Antibody substitutions against a RelE/ParE family toxin

The target is a type II toxin-antitoxin system RelE/ParE family toxin from Streptosporangiales.

Target sequence: MPDHLMISPPVRREMAALPEGLRKLVFDVILLLLEQPHPPGSQAHEGVADMYWLELDQVTIYYNAFGTGTIILQQVVVND

Starting Fv, with heavy (HC) and light (LC) chains each numbered sequentially: VH: EVQLVQSGAEVKKPGSSVKVSCKASGGTSSVDGVSWVRQAPGQGLEWMGVIFLFIDLPNYAQKFQGRVTITADESTSTAYMELSSLRSEDTAVYYCARASLQPGLKTSWGQGTLVTVSS VL: NFMLTQPHSVSESPGKTVTISCTRSSGSNSKNPIQWYQQRPGSAPTTVIYEDNKRASGVPDRFSGSIDSSSNSASLTISGLKTEDEADYYCQSFDYSKKIMVFGGGTKLTVL

A model of the two together, with the target as the first chain:
């Protein structure tokens, strides 16, 4: 289980600006990642070590998961 | 250590609204929730709702849905709870309580705000 | 939603040990850690135990928390009881999937 979750202020502001339905979805994805940093469907980023992405429903989450237990939320993208 | 300071006591008439503030200072986590909990005289703690600050996401207890609005202003580190259509049974001490989703962090409590609803 | 059930009151003599139970109606304690709050008359609650068994800063080591998975319950144990321990005690858990805070009904501890 990760010891730390980090979200930069710009990413927090972007998430808070989403419609409420998408904010609920993003919140649930964050909880999933806190319990399982590499859930089914998570894919390793080809160009950046320890970077992953997970597409669930209407959002794609880009994040780092380190062996130390730290997760950094890098970007939330609303799918088309 | 986060410290929570709430706005002062209020006396309200039935049918009006009250808005209580909860200002945070000190250390904070990047993923915090602020809950509002009330306690009527001689009664236990009753959860009213929460806002998850990092994503501006509120959630309300079913009993209060439609009467309660919980908001936050990150620029001032202040959360607010507004309860409308007040009744005498809404007389209580209202507390804010702040906790993080990160493991190992304890809940911090505000000092409480007495709201008295009387004619 | 699950419920947390506590005895309404407990009492014990100074110097003795008391245990306050907190039983979950459904679900598992392992995914929703328990916190314990102490509330003296006229005061805000304060956290004494968090994450099931961790003492908050400044809380004496005679306070301890435990979990019993077989009975789906948590316990607050106070040894070496002092008159200053007389208070209301609440257990609390957060249901992250439903995004709600669940409180036990509270237990009044009397030190005779």
């Amino acid at each position: 289980m990760p010891d730390h979750l980090m979200i930069s202020p710009p990413v927090r502001r972007e998430m808070a600006a989403l419609p409420e339905g998408l904010r609920k979805l993003v919140f649930d994805v964050i909880l999933l990642l806190l319990e399982q940093p590499h859930p089914p469907g998570s894919q390793a980023h080809e160009g950046v070590a320890d970077m992953y992405w997970l597409e669930l429903d209407q959002v794609t989450i880009y994040y780092n998961a380190f062996g130390t237990g730290t997760i950094i939320l890098q970007q939330v993208v609303v799918n088309d | 250590e986060v410290q929570l300071v709430q706005s002062g006591a209020e006396v309200k008439k039935p049918g009006s609204s009250v808005k209580v503030s909860c200002k945070a200072s000190g250390g904070t986590s990047s993923v915090d929730g602020v809950s509002w909990v009330r306690q009527a005289p001689g009664q236990g703690l009753e959860w009213m709702g929460v806002i998850f600050l990092f994503i501006d996401l509120p959630n309300y207890a079913q009993k209060f849905q439609g009467r309660v609005t919980i908001t936050a202003d990150e620029s001032t580190s202040t959360a607010y709870m507004e309860l409308s259509s007040l009744r005498s049974e809404d007389t209580a001490v209202y507390y804010c309580a702040r906790a993080s989703l990160q493991p190992g962090l304890k809940t911090s409590w505000g000092q409480g705000t007495l709201v008295t609803v009387s004619s | 939603n699950f419920m947390l059930t506590q005895p309404h009151s407990v009492s014990e003599s100074p110097g003795k040990t008391v245990t306050i139970s907190c039983t979950r109606s459904s679900g598992s304690n392992s995914k929703n850690p328990i916190q314990w709050y102490q509330q003296r008359p006229g005061s805000a609650p304060t956290t004494v135990i968090y994450e099931d068994n961790k003492r908050a800063s400044g809380v004496p080591d005679r306070f301890s928390g435990s979990i019993d998975s077989s009975s789906n319950s948590a316990s607050l144990t106070i040894s070496g009881l002092k008159t200053e321990d007389e208070a209301d005690y609440y257990c609390q858990s957060f249901d992250y999937s439903k995004k709600i805070m669940v409180f036990g009904g509270g237990t009044k501890l009397t030190v005779l």

Every structure and change in binding described here is a prediction, not a measurement.

Problem 1. What do HC Phe52Ile, Phe54Val and Pro58Arg, all in CDR-H2, do together?

Solution. They are predicted to destabilize the complex greatly. In the parent sequence, both phenylalanines lie against target Phe27, and HC Phe54 also reaches target Ile7, Arg12, Met15 and Ile30. HC Pro58 only grazes target Arg23. Smaller side chains may underfill this largely hydrophobic patch, but the variant cannot be placed reliably, and no single substitution can be blamed.

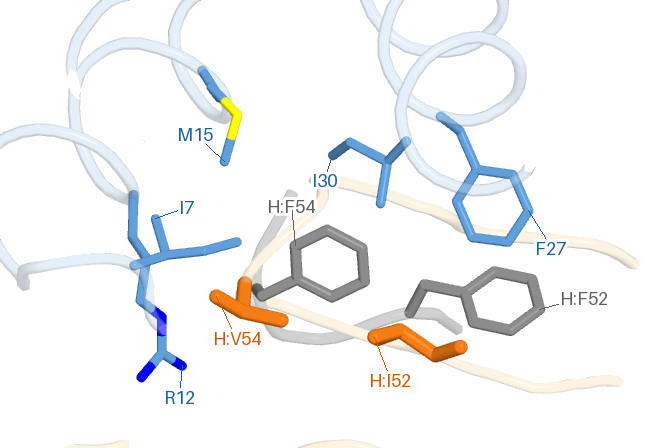
HC Phe54Val and Phe52Ile overlaid on the parent pose near target Met15 and Phe27, with old side chains gray, new ones orange and target residues blue. Each close-up shows one of several predicted models, with close polar atoms joined by dashes; the text follows the consensus of the predictions, so the two can differ.

Problem 2. How does HC Phe54Trp fare alone?

Solution. Predicted binding is weaker. Tryptophan keeps target Ile7, Arg12 and Met15 but loses Phe27 and Ile30. Neighboring HC Ile55 gives up packing against target Arg23 and Val26, though it gains a backbone hydrogen bond to Arg23. The larger ring probably fits this patch less well.

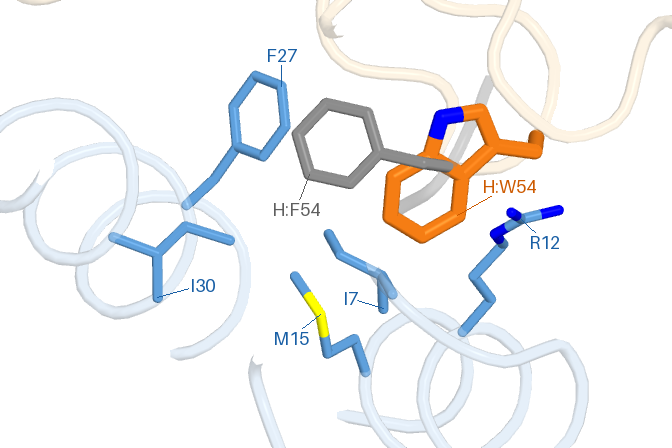
HC Phe54Trp among target Ile7, Arg12, Met15, Phe27 and Ile30.

Problem 3. What happens when HC Ser30Pro in CDR-H1 accompanies HC Phe54Leu and Ile55Leu?

Solution. The variant ranks far lower. In the parent, HC Ser30 hydrogen-bonds to the backbone of target Leu5, and HC Ile55 rests against target Met15, Arg23 and Val26. No dependable pose emerges for the variant. The lost hydroxyl, lost aromatic ring and shifted branching could each contribute.

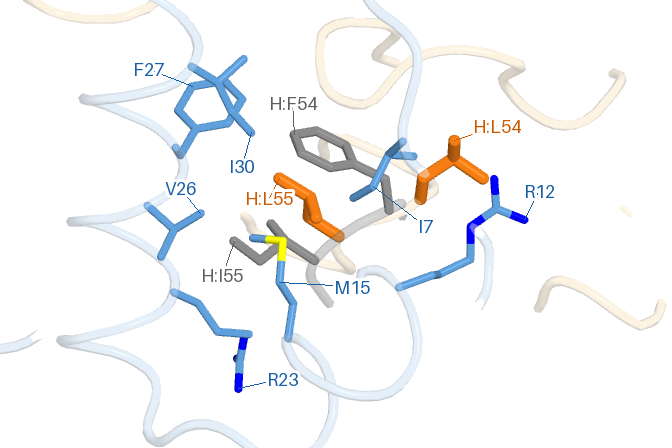
HC Phe54Leu and Ile55Leu near target Met15, Arg23, Val26 and Phe27.

Problem 4. What follows from HC Phe52Ser and Ile55Leu with HC Gln102Tyr in CDR-H3?

Solution. This step is predicted to diminish binding sharply. It removes a ring from target Phe27, reshapes the side chain beside target Val26, and replaces an amide that hydrogen-bonds to the target Leu5 backbone. The resulting pose is too uncertain to show new contacts.

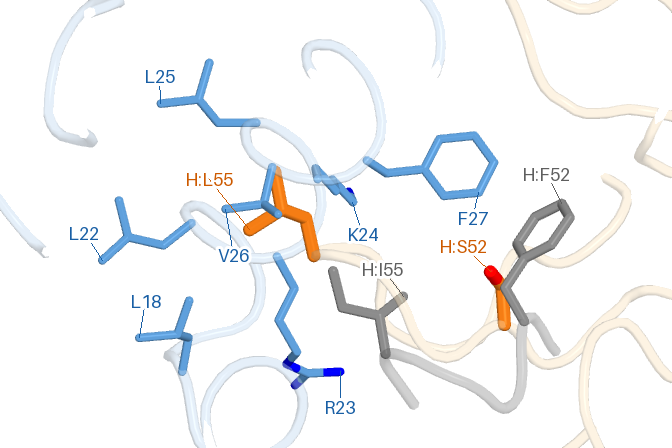
HC Ile55Leu and Phe52Ser superimposed on the parent pose beside target Arg23, Val26 and Phe27.

Problem 5. What does HC Ser30Val do by itself?

Solution. The modelled interaction gets much weaker, leaving no trustworthy pose. Valine lacks the hydroxyl with which serine reaches the target Leu5 backbone. So does the proline tried earlier, suggesting that a small hydrogen-bonding side chain matters here.

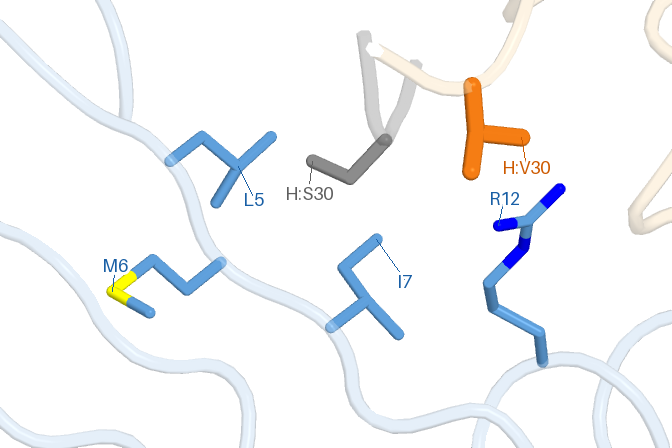
HC Ser30Val placed on the parent pose near target Leu5, Met6 and Ile7.

Problem 6. How does shortening an amide side chain, through HC Gln102Asn, affect the complex?

Solution. It is predicted to stabilize the complex. Asparagine keeps the hydrogen bond to the target Leu5 backbone and adds packing against target His4 and Leu5, while HC Ile55 picks up target Phe27. The shorter side chain may seat the loop closer to this strand. This variant becomes the parent sequence.

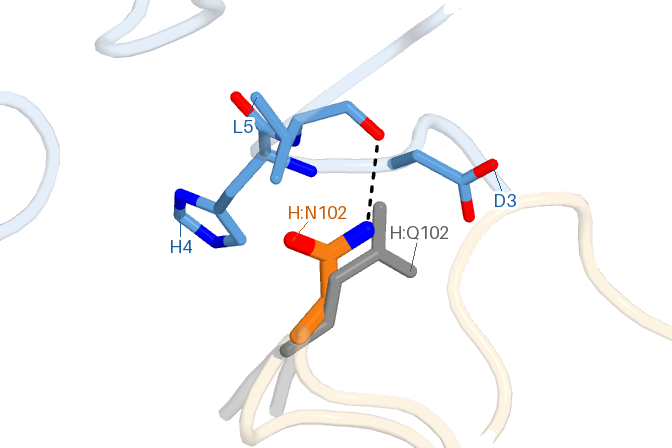
HC Gln102Asn beside target Asp3, His4 and Leu5.

Problem 7. What is the effect of LC Lys31Arg in CDR-L1?

Solution. Predicted binding is essentially unchanged. The lysine only brushes target Glu35, and the arginine finds no lasting partner, so little seems to be gained or lost. The parent sequence keeps lysine.

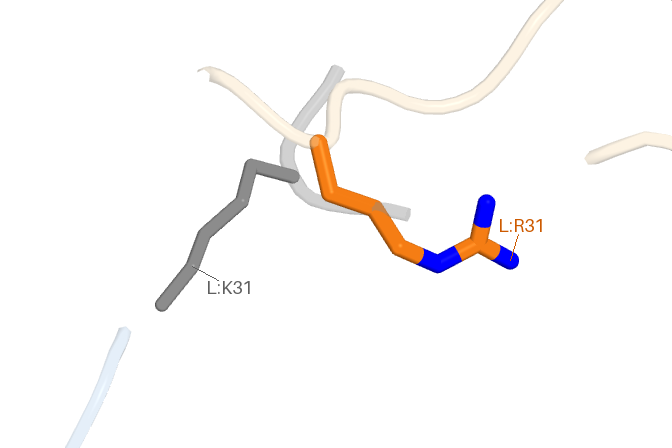
LC Lys31Arg, with the old binder overlaid on the new pose and no target residue near enough to draw.

Problem 8. Where do HC Asp56Asn, Leu57Lys and Asn102Leu leave the design?

Solution. It ranks far below the parent sequence. There, the HC Asp56 backbone hydrogen-bonds to target Arg23, and HC Leu57, also in CDR-H2, contacts target Lys24 and Phe27. The two CDR-H2 substitutions make the loop more positive beside basic target residues, and HC Leu102 cannot supply a side-chain hydrogen bond. Either effect could matter, but without a credible pose both remain conjecture.

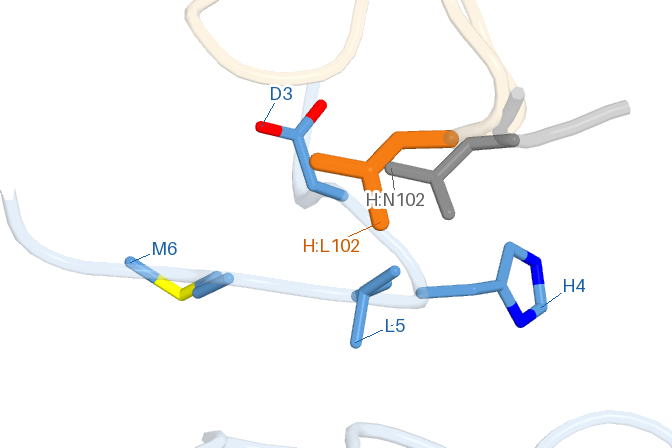
HC Asn102Leu set onto the parent pose alongside target Asp3, His4, Leu5 and Met6.

Problem 9. How does HC Leu101Met in CDR-H3 compare with the parent sequence?

Solution. Predicted binding is much weaker. Leucine touches target Phe27 and Leu34, whereas methionine touches Phe27 and Leu31. A branched side chain may suit this helix face better than a flexible one, although the modest contact shift hardly explains so large a drop.

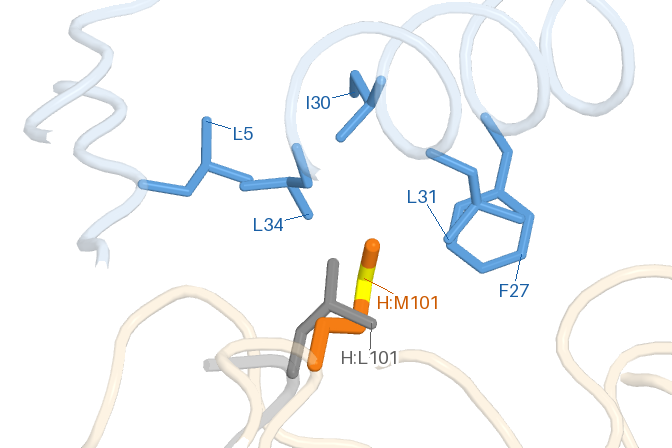
HC Leu101Met near target Phe27, Leu31 and Leu34.

Problem 10. What comes of LC Lys99Ala in CDR-L3?

Solution. The modelled interaction stays about as strong. Alanine retains contact with target Phe27 but loses Leu31 and the salt bridge to Asp28. Meanwhile, HC Ile55 gains a backbone hydrogen bond to target Arg23. The salt bridge appears dispensable, though the substitution is not carried forward.

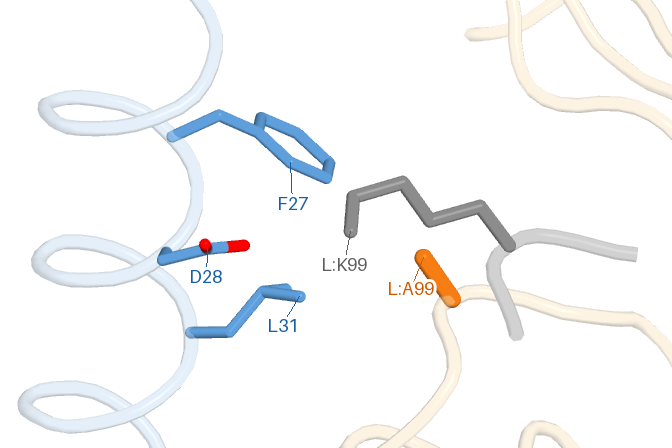
LC Lys99Ala beside target Phe27, Asp28 and Leu31.

Problem 11. What does adding a hydroxyl through HC Phe52Tyr do?

Solution. It is predicted to diminish binding. Both rings sit against target Phe27, so the contacts do not explain the difference. One possibility is that the hydroxyl sheds water without finding a partner.

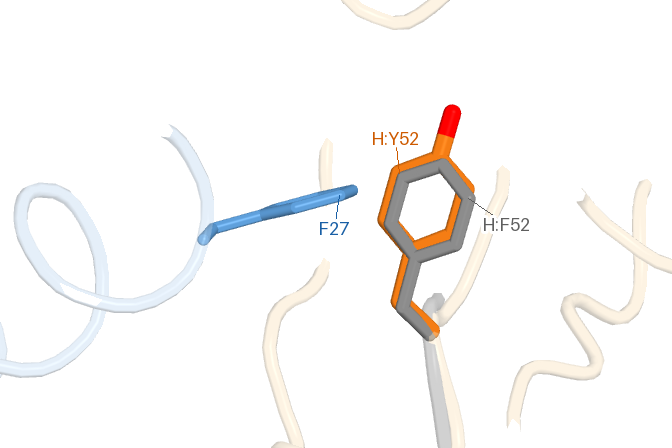
HC Phe52Tyr next to target Phe27.

Problem 12. How does the complex respond to HC Val31Ile in CDR-H1?

Solution. This substitution is predicted to destabilize it severely. Valine nestles against target Leu5 and Ile7, while isoleucine holds no consistent contact. Elsewhere, HC Ile55 loses target Val26, HC Asp56 loses its bond to target Arg23, and HC Leu101 shifts from target Leu34 to Leu5. One extra carbon may be enough to disturb the fit of several loops.

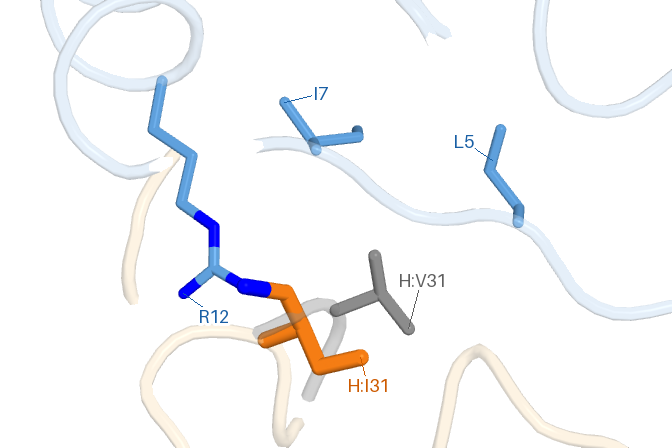
HC Val31Ile with target Leu5, Ile7 and Arg12.

Problem 13. What results from combining LC Ser30Asp, Lys31Arg and Lys99Arg?

Solution. The combination is predicted to boost binding and becomes the parent sequence. LC Arg31 now forms a salt bridge with target Glu35. LC Arg99 keeps target Phe27 and the Asp28 salt bridge but loses Leu31. LC Asp30, like the serine before it, makes no persistent contact. The new charge pair may help, yet LC Lys31Arg alone was neutral, so credit belongs to the set.

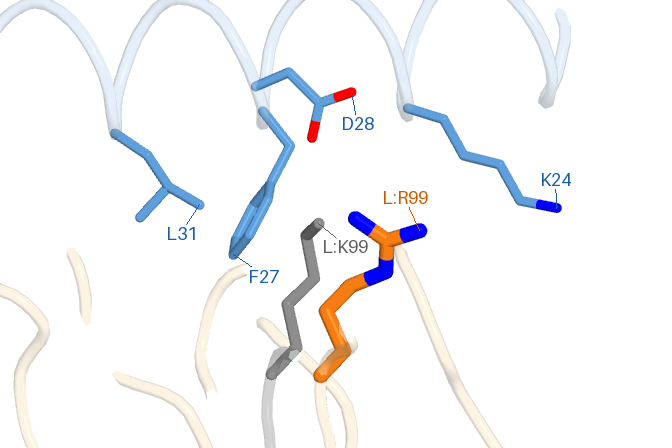
LC Lys99Arg near target Lys24, Phe27, Asp28 and Leu31.

Problem 14. How do HC Ile55Gln, HC Asn102Arg and the CDR-L3 substitution LC Ser97Phe fare together?

Solution. Predicted binding is far weaker. In the parent, HC Ile55 meets target Met15, Arg23 and Val26, HC Asn102 hydrogen-bonds to target Asp3 and the Leu5 backbone, and LC Ser97 skims target Leu31. Polarity in a hydrophobic patch or added bulk could be responsible, but the variant has no reliable pose to inspect.

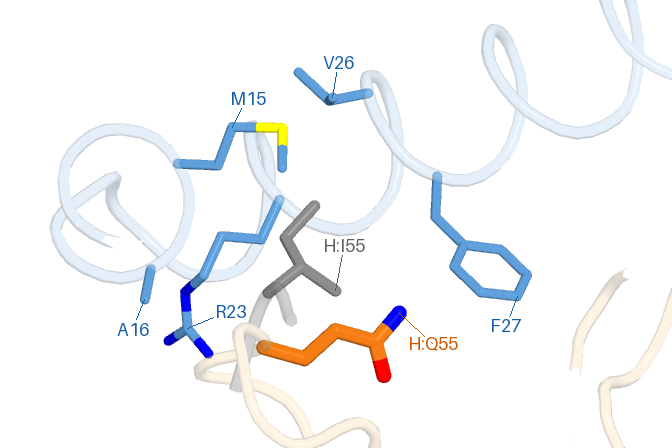
HC Ile55Gln overlaid on the parent pose among target Met15, Arg23 and Val26.

Problem 15. What happens with HC Gly33Tyr in CDR-H1?

Solution. The design ranks higher, and the substitution is kept. Neither residue touches the target consistently. HC Pro103 gains contacts with target Pro2 and Asp3, while some packing is lost elsewhere, including that of HC Phe54 against target Met15. The benefit is probably indirect, perhaps through altered loop shape.

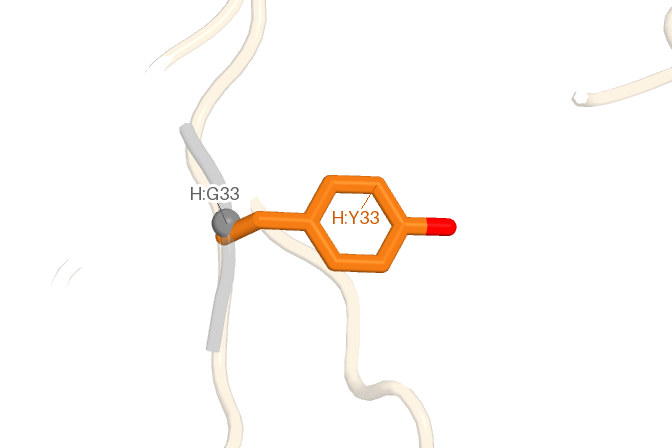
HC Gly33Tyr, with no target residue close enough to show.

The best design overall carries HC Gly33Tyr and Gln102Asn with LC Ser30Asp, Lys31Arg and Lys99Arg. It ranks far higher than the start, and its interface is predicted with confidence.

Final sequence: VH: EVQLVQSGAEVKKPGSSVKVSCKASGGTSSVDYVSWVRQAPGQGLEWMGVIFLFIDLPNYAQKFQGRVTITADESTSTAYMELSSLRSEDTAVYYCARASLNPGLKTSWGQGTLVTVSS VL: NFMLTQPHSVSESPGKTVTISCTRSSGSNDRNPIQWYQQRPGSAPTTVIYEDNKRASGVPDRFSGSIDSSSNSASLTISGLKTEDEADYYCQSFDYSKRIMVFGGGTKLTVL

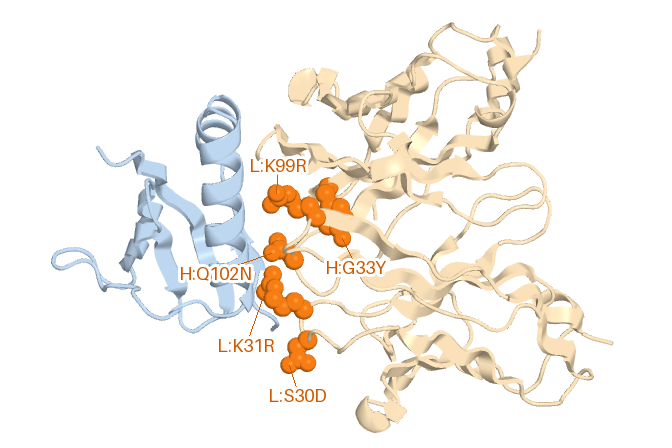
The whole final complex, with the target pale blue, the binder pale orange and side chains that differ from the start as orange spheres.

The predictions favor a binder that closely fits the hydrophobic surface around target Phe27. CDR-H2 supplies that fit through HC Phe52, Phe54, Ile55 and Leu57. Phenylalanine is preferred over tyrosine at HC 52 and over tryptophan at HC 54. Aliphatic side chains look suitable at HC 55 and 57, though these were changed only in combinations. Further along the target helix, leucine is favored over methionine at HC 101, beside target Leu34.

Along the target strand, the predictions favor compact residues: valine at HC 31 for packing, and serine at HC 30 and asparagine at HC 102 for hydrogen bonds to the target backbone, at Ile7 and Leu5 respectively in the final model. HC Tyr33 and the three LC substitutions as a group are also favored. The LC salt bridges seem secondary, since both arginines make only packing contacts in that model. Avoid enlarging or reshaping the closely fitted hydrophobic side chains, or removing the hydrogen-bonding groups that face the target backbone.